Editing a nanobody against a DUF3775 domain protein

The target was a DUF3775 domain-containing protein from Rhodobacterales, and its sequence here may represent one domain of a larger protein.

Target sequence: MTEIASNKAEQVALMAREIERAEPELRAFIADMNEDEQAELVALVWTGRGVFEAEEFEQAVETARREKTTPTEDYLLATPNLAYDIEAGLEALGIDVTAAAEDVMGR

The binder was a nanobody of 114 residues. Both chains are numbered sequentially, without an antibody numbering scheme.

Starting nanobody: QVQLVESGGGLVQAGGSLRLSCAASGSISSNVIMGWYRQAPGKQRELVAAINSRGNTKYADSVKGRFTLSRDNAKNTVYLQMNSLKPEDTAVYYCNVEFPKQYWGQGTQVTVSS

Folding the sequences together gives this model.
């Protein structure tokens, strides 16, 4: 994951958890991303859902870029469980469940 | 522009089997992700199974080993074989084409009696 910053993807997840209130802001946030960031965001969602494996992430990015026919924000905002899929995708790519657990335990 | 037609639902006894089919009408030359979601009354719609255009599949933990998803890319059709059905599998099952654009079927009822 080289184009979209992980904290930017986390911001999408946070807004998606409050989607009934945050939809206009989330839509604008996604729409303002460049095409490479948007393709990585879509691939991140697919990886989190498990339809593409983490090892296939670059292929998922290329597929999202190649097969796009609608604005990315329209697609993603119609996605069930968007916040969960992003967080699971970050975890699968090494933004890591273990780091969250270590923070809780305090080191 | 694209219509999804589900079939194969119905009433079945626990331990039984059903096979759901979903055919996409219209021209979808590349359906990247197709699958099935389900929704029981008063609950959120949840993923049951999804398959990408390469045949890679994802199953909800609650159905692994019992359900098998397959697709026929030439016919734009997905099939869900449901074996060892349980009463908790009772729901409306929705076919989905998720990318390049989201399309949903109208749903087919699956009822599993004990």
């Amino acid at each position: 994951m080289t184009e979209i910053a992980s904290n930017k993807a986390e911001q999408v997840a946070l807004m998606a958890r409050e989607i009934e209130r945050a939809e206009p802001e989330l839509r604008a946030f996604i729409a303002d991303m460049n095409e490479d960031e948007q393709a990585e965001l879509v691939a991140l969602v697919w990886t989190g859902r498990g339809v593409f494996e983490a090892e296939e992430f670059e292929q998922a990015v290329e597929t999202a870029r190649r097969e796009k026919t609608t604005p990315t924000e329209d697609y993603l905002l119609a996605t069930p469980n968007l916040a969960y899929d992003i967080e699971a995708g970050l975890e699968a790519l090494g933004i890591d469940v273990t780091a969250a657990a270590e923070d809780v335990m305090g080191r | 522009q694209v219509q999804l037609v589900e079939s194969g639902g119905g009433l079945v006894q626990a331990g039984g089997s059903l096979r759901l089919s979903c055919a996409a009408s219209g021209s979808i030359s590349s359906n990247v992700i197709m699958g099935w979601y389900r929704q029981a009354p008063g609950k959120q719609r949840e993923l049951v199974a999804a398959i990408n255009s390469r045949g890679n599949t994802k199953y909800a933990d609650s159905v692994k080993g019992r359900f098998t998803l397959s697709r026929d890319n030439a016919k734009n059709t997905v099939y869900l074989q449901m074996n060892s059905l349980k009463p908790e599998d009772t729901a409306v099952y929705y076919c989905n084409v998720e990318f390049p654009k989201q399309y949903w079927g109208q749903g087919t009822q699956v009822t599993v009696s004990s």

The site spanned several helices and their connecting loops. On the target, W46, V51 and Y75 offered hydrophobic surface, R49 a positive charge, and E56 and E67 negative charges, with a loop running through K68, T69 and T70. The nanobody approached with all three of its binding loops, CDR1, CDR2 and CDR3.

Every structure and outcome here came from computation, and nothing was measured in a lab. Each design was made by editing the best one so far, called the parent, and was compared with it.

The first design changed K to M at position 101, in CDR3, where the lysine rested against the target's T70. The variant was predicted to keep about the same affinity. Methionine still met T70 and also reached D74, while the binder's Q102 lost a hydrogen bond to the backbone of the target's A78. The positive charge seemed dispensable here, and the parent stayed as it was.

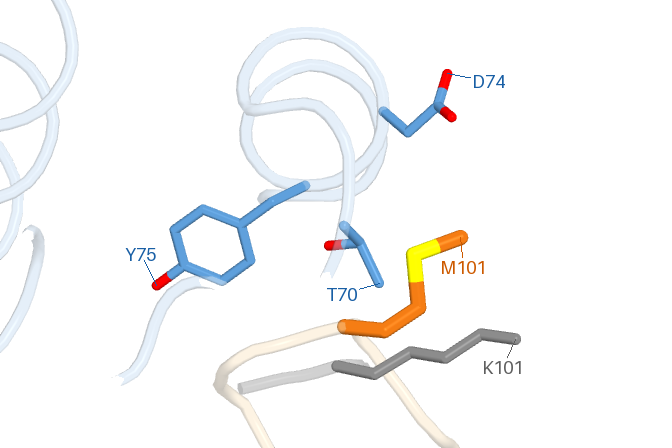
K to M at binder position 101 near target T70, D74 and Y75, with the old side chain gray, the new one orange and the target's residues blue. Each close-up shows one of several predicted models, with close polar atoms joined by dashes; only those that persist from model to model count as bonds in the text.

The next design paired K to M at position 101 with N to K at position 31, a CDR1 residue with no steady target contact. This variant was predicted to be a worse binder than the parent, and was dropped. Its placement on the target was uncertain. Since the methionine alone had been tolerated, suspicion fell on K31 or the combination, though there were no reliable contacts to show why.

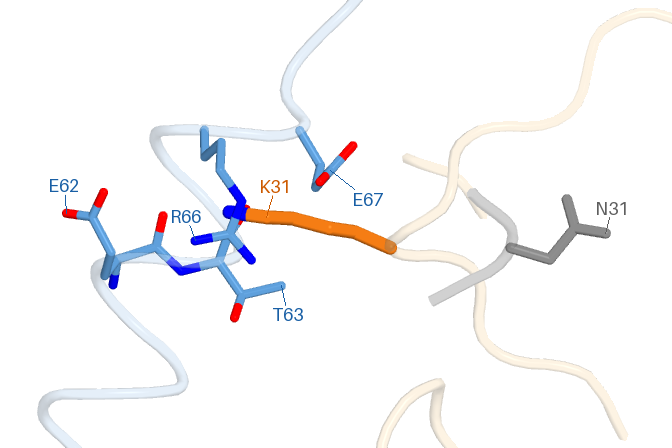
N to K at position 31, overlaid on the parent's pose, near target E62, T63, R66 and E67.

Then came K to A at position 58, in CDR2, and P to N at position 100, in CDR3. The lysine had lain against the target's G50 and the proline against T69. The bottom line was greatly improved predicted binding, and this design became the parent. A58 kept the G50 contact, while N100 leaned on K68 and made a backbone hydrogen bond to T70. In the binder's CDR1, S29 and N31 gained hydrogen bonds to the target's E67, and V32 lost its contacts. Replacing proline frees a backbone NH, and alanine may sit more easily against G50, but neither edit could be credited alone.

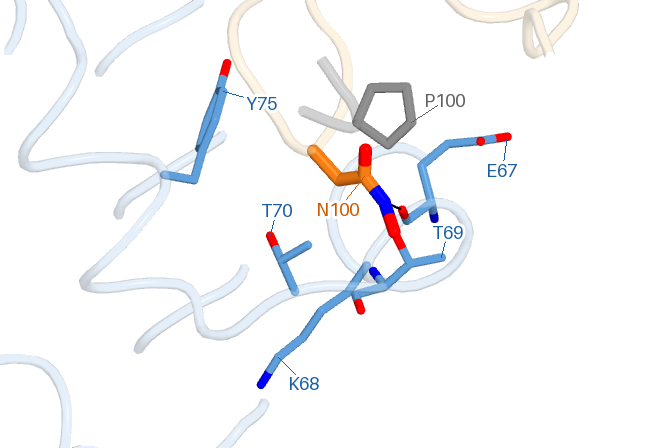
P to N at position 100, with target E67, K68, T69, T70 and Y75.

On this new parent, I to D at position 33 was combined with N to F at position 100. The CDR1 isoleucine had packed against the target's W46 and V51, and the asparagine had engaged K68 and T70. The variant lost a great deal of predicted affinity, had no dependable pose and was discarded. A charge pressed into a hydrophobic patch was a plausible cause, although the phenylalanine could also have contributed.

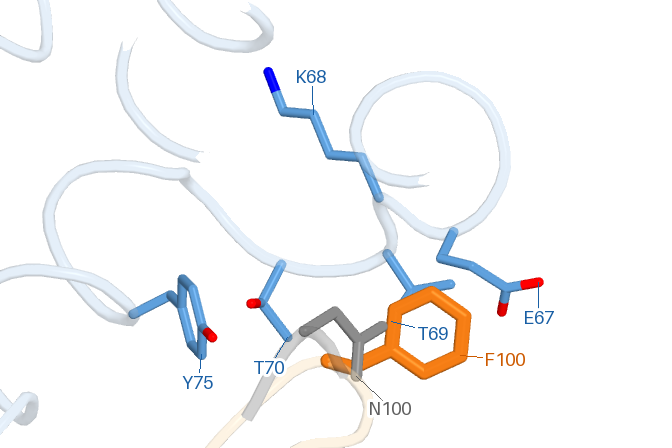
N to F at position 100, overlaid on the parent's pose, beside target E67 to T70 and Y75.

Another design changed E to H at position 98. This CDR3 glutamate formed a salt bridge with the target's R49, and both packed and hydrogen bonded with Y75. The variant was modelled as a far worse binder than the parent, which was retained. No convincing complex emerged. Histidine probably hurt by removing arginine's negative partner while putting a bulky ring in its place.

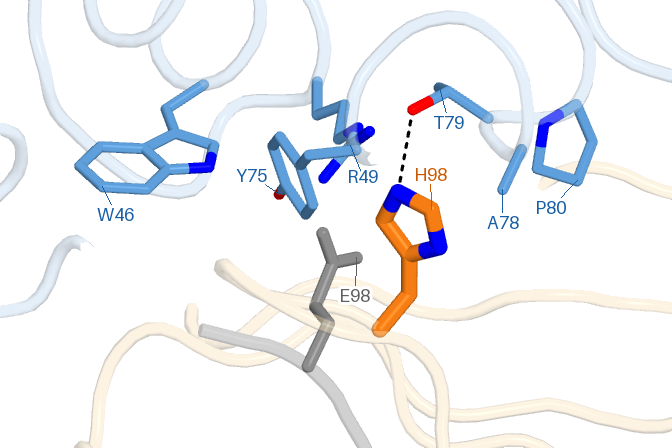
E to H at position 98, among target W46, R49, Y75 and A78 to P80.

Next were A to D at position 58, which touched the target's G50, and N to K at position 100, which met K68 and T70. Predicted binding came out much poorer, and neither edit was kept. The binder's position could not be established. Aspartate may have been hard to bury against glycine, and the new lysine may have been repelled by the target's K68, but these remained guesses.

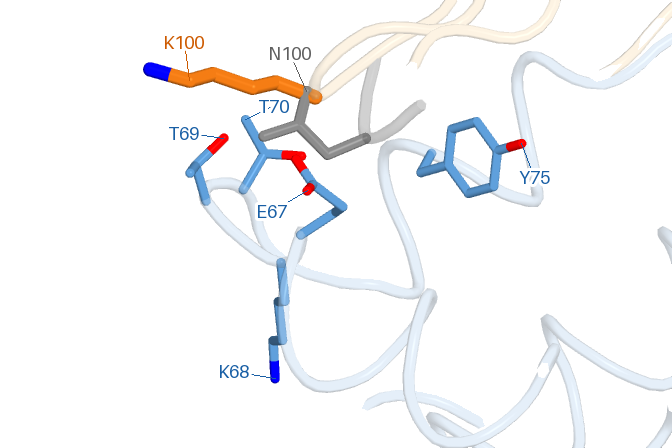
N to K at position 100, overlaid on the parent's pose, near target E67 to T70 and Y75.

The following design changed N to S at position 56, in CDR2. The asparagine packed against the target's V51 and hydrogen bonded to both its backbone and E56. The variant lost affinity in the prediction and was set aside. Serine only grazed V51, apparently too short to make the same bonds. A new contact between the binder's framework L47 and the target's R49 did not make up the difference.

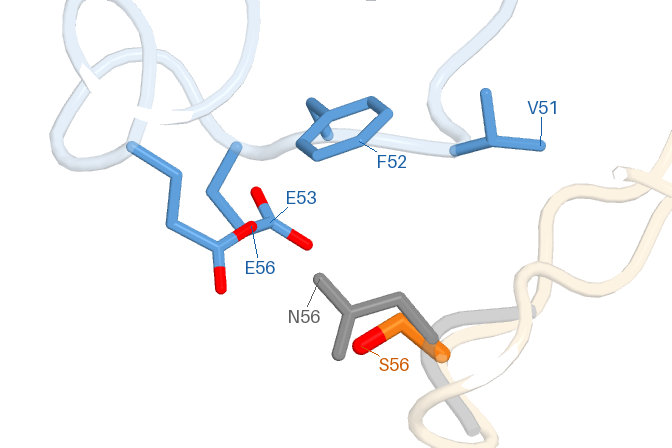
N to S at position 56, with target V51, F52, E53 and E56.

A to G at position 50, in CDR2, was then paired with N to A at position 100. The alanine had only brushed the target's V51, while the asparagine met K68 and T70. The variant was expected to bind far worse than the parent, and went no further. With no trustworthy pose, the cause was unclear. Glycine might have loosened the base of CDR2, or alanine might have offered the target's loop too little side chain.

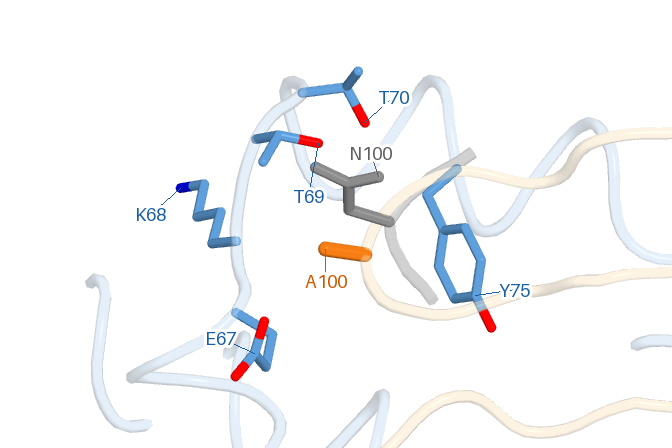
N to A at position 100, beside target E67 to T70 and Y75.

N to S at position 56 returned alongside A to K at position 58, so the edits covered the binder's contacts with the target's G50, V51 and E56. The result was much poorer predicted binding and no settled pose, leaving the parent in place. The serine alone had cost less, which suggested that restoring the long lysine beside G50 added to the damage.

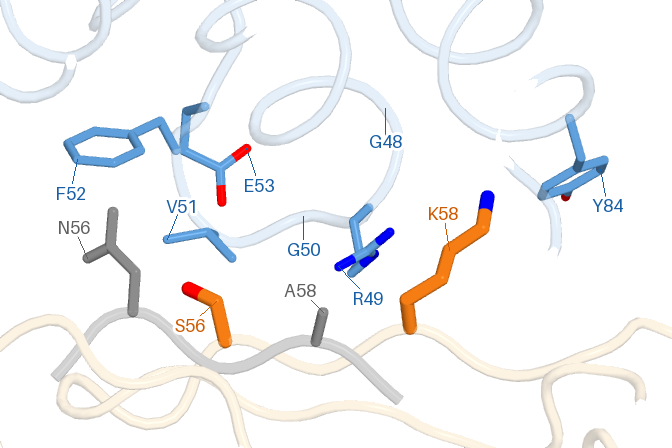
A to K at position 58 and N to S at position 56, with target G48 to E53 and Y84.

The next design changed only I to Q at position 33, the residue resting on the target's W46 and V51. The variant lost much of its computed affinity and was not kept. Glutamine still touched V51 and found a hydrogen bond to R49, but it no longer packed against W46. A polar contact was apparently a poor trade for hydrophobic cover on the tryptophan.

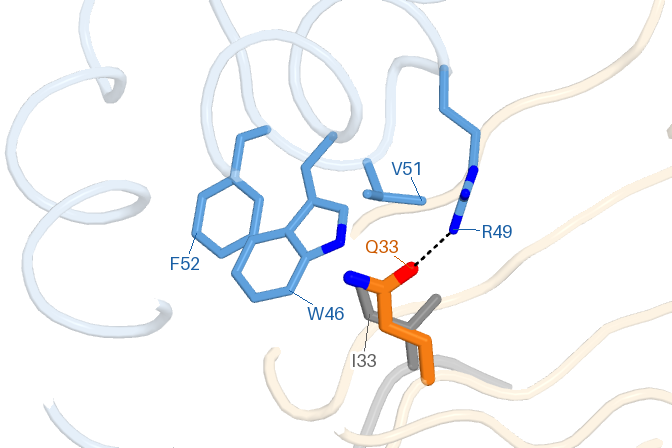
I to Q at position 33, with target W46, R49, V51 and F52.

Then Q to A was tried at position 102, in CDR3. In the parent, this glutamine lay against the target's Y75 and A78 and hydrogen bonded to T79. The variant was predicted to be a far worse binder, so the glutamine stayed. Alanine made only faint contact with Y75, although the binder's L47 picked up the target's R49. The position seemed to need both reach and a polar tip.

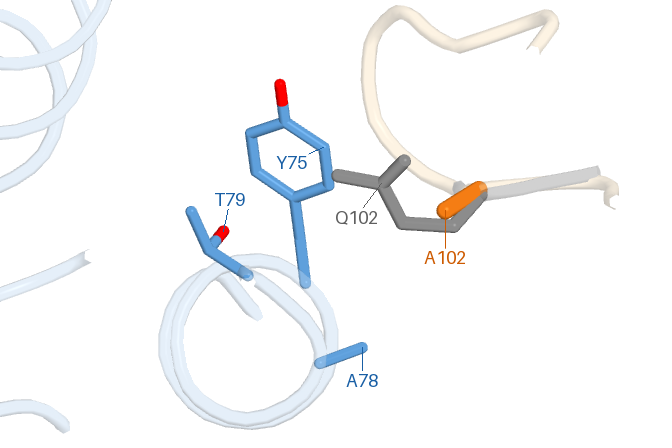
Q to A at position 102, with target Y75, A78 and T79.

Next door, K to W at position 101 replaced a lysine that now only skimmed the target's Y75. The bottom line was poorer predicted binding, and the edit was dropped. Tryptophan brushed T69, T70 and Y75 without settling against them, and the binder's L47 again met the target's R49. Flexible methionine had been tolerated on an earlier parent, so the large, rigid ring may have been the problem.

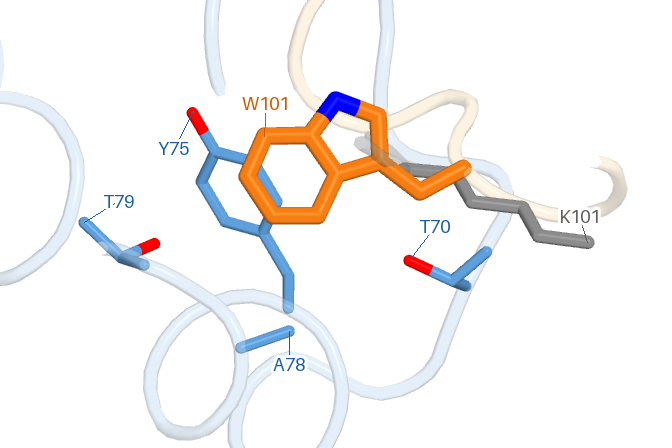
K to W at position 101, near target T70, Y75, A78 and T79.

Another design combined N to P at position 56 with E to S at position 98. The asparagine had bonded to the target's V51 and E56, and the glutamate to R49 and Y75. The variant lost predicted affinity and was not carried forward. Proline packed against V51, F52 and E53 without the hydrogen bonds, and serine hardly reached R49 or Y75. Elsewhere, the binder's R45, N100 and Q102 gained contacts with the target's P80, T69 and Y75, respectively. The loss was milder than with histidine at 98, perhaps because small serine left room for such adjustments.

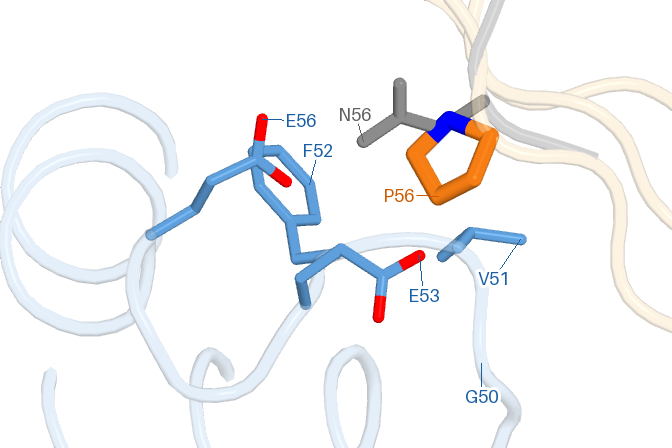
N to P at position 56, with target G50 to E53 and E56.

F to V at position 99 came next, in CDR3. In the starting design the phenylalanine had packed against the target's W46, A64, E67 and Y75, but in the parent it only grazed E67. The variant was predicted to be a better binder than the parent, and took its place. Valine packed against W46 and E67, and the binder's framework R45 gained a backbone hydrogen bond to the target's N81. The smaller side chain probably let the loop sit closer.

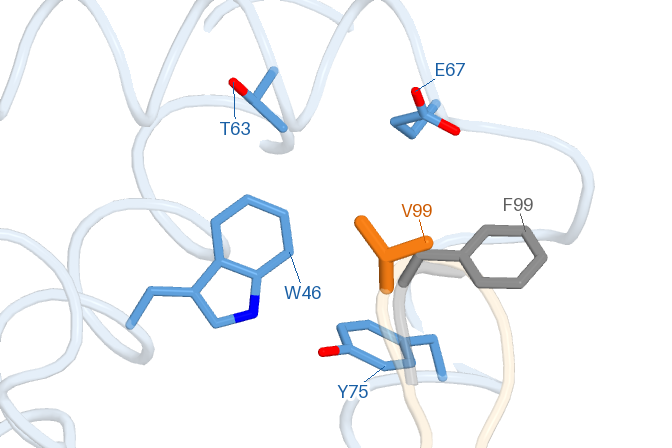
F to V at position 99, with target W46, T63, E67 and Y75.

With V99 in place, R to A at position 54 was paired with N to H at position 100. The CDR2 arginine had made a salt bridge with the target's E56 and a hydrogen bond to Q59, while the asparagine was now bonded to T69 and T70. Predicted binding improved, and this design became the parent. A54 had no lasting contact, but H100 packed against V42, E67, K68, T72 and Y75 and hydrogen bonded with the backbone and side chain of T70. The binder's K101 gained contact with T70, while Q102 left A78. The histidine's fit was an appealing explanation, though the edits were never separated.

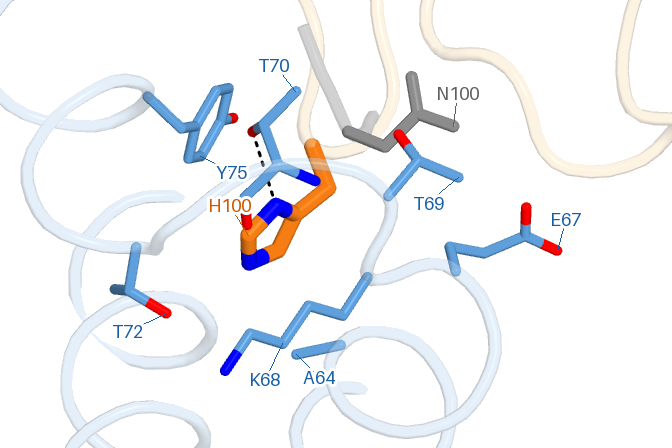
N to H at position 100, among target A64, E67 to T70, T72 and Y75.

The next design made two CDR2 edits, N to G at position 52 and A to I at position 58. The asparagine had packed against the target's V51 and bonded to its backbone, and the alanine had rested on G50. The variant lost a large share of its predicted affinity and was discarded. Glycine hardly met V51, while isoleucine spread across R49, G50 and V51. The missing hydrogen bond, crowding at 58, or both could have been responsible.

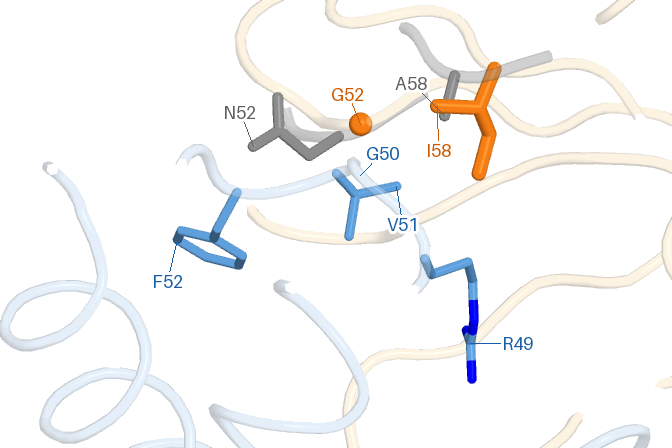
A to I at position 58 and N to G at position 52, with target R49 to F52.

I to R at position 33 was then combined with N to K at position 52. Both old residues touched the target's V51, and the isoleucine also covered W46. The variant was modelled as a far worse binder than the parent, with no reliable placement, and neither edit was kept. Long, positive side chains were probably ill suited to a hydrophobic patch near the target's R49.

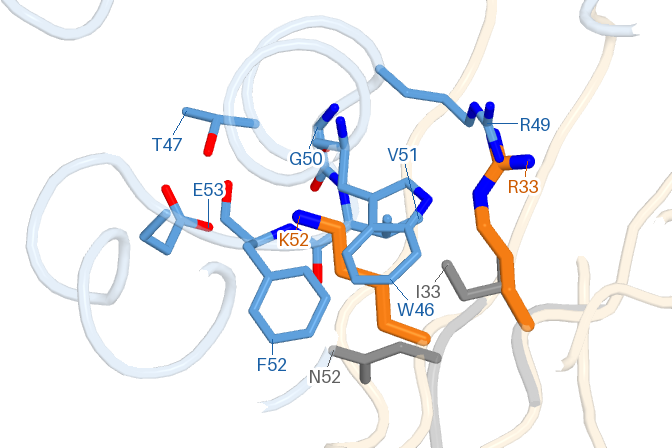
I to R at position 33 and N to K at position 52, overlaid on the parent's pose, with target W46, T47 and R49 to E53.

Between binder positions 50 and 52, I to R at position 51 replaced a CDR2 residue that only brushed the target's V51. Predicted binding was essentially unaffected, and the parent stayed. Arginine made the same faint contact, and the binder's N31 gained one with the target's T63. This side chain probably contributed little to the interface.

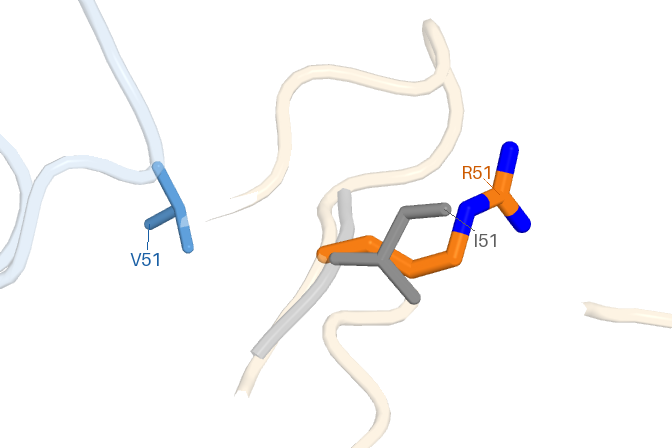
I to R at position 51, near target V51.

In CDR1, S to Y at position 29 replaced a serine that hydrogen bonded to the target's E67. The variant lost predicted affinity and was not adopted. Tyrosine only skimmed E67 and T69, and the binder's H100 lost its own contact with E67. The large ring seemed unable to place its hydroxyl where serine had.

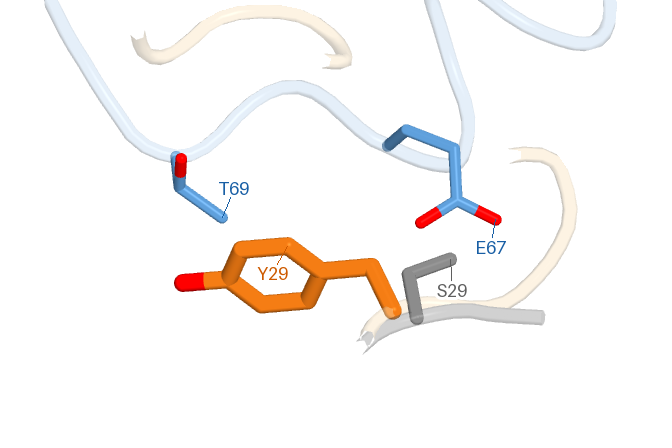
S to Y at position 29, with target E67 and T69.

The best design overall was therefore the one that introduced A54 and H100. Relative to the start, it carried R to A at position 54, K to A at position 58, F to V at position 99 and P to H at position 100. It was predicted to bind far better than the starting nanobody, with a confidently modelled interface.

Final nanobody: QVQLVESGGGLVQAGGSLRLSCAASGSISSNVIMGWYRQAPGKQRELVAAINSAGNTAYADSVKGRFTLSRDNAKNTVYLQMNSLKPEDTAVYYCNVEVHKQYWGQGTQVTVSS

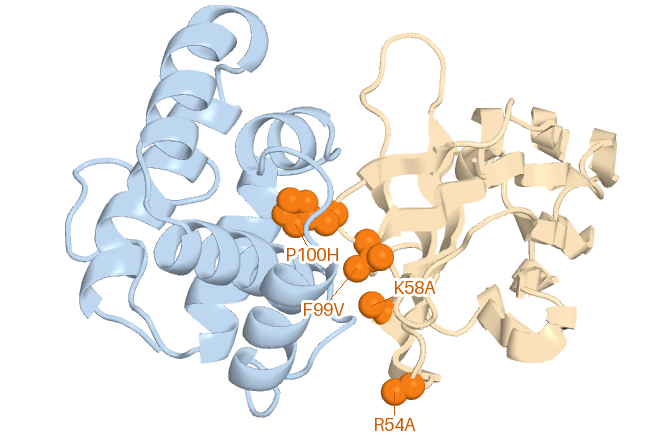
The whole final complex, with the target pale blue, the binder pale orange and the side chains that differ from the start as orange spheres.

For this target, the predictions favored modest hydrophobic side chains against W46 and V51, supplied by the binder's I33 and V99. Around that patch they favored polar groups of the right length: binder E98 for the target's R49 and Y75, Q102 for Y75 and T79, N56 for the V51 backbone and E56, and S29 for E67. The binder's N52 and N31 also bonded to V51 and E67, respectively, but were never edited alone. Small alanine at 58 against the target's G50, and histidine at 100 beside T70 and Y75, belonged to the best design, though each arrived with another edit. The framework added support, with binder Y37 and W104 on the target's P80 and the backbones of R45 and L47 bonded to N81.

The predictions argued against polar or charged residues at binder position 33, shortening 56 or 102, giving up the acid at 98, and large rings at 29 or 101. Bigger or charged residues at 58 also looked unfavorable, though only paired edits tested them. Position 51 tolerated arginine, 101 tolerated methionine, and the salt bridge from 54 could be given up, at least with histidine at 100.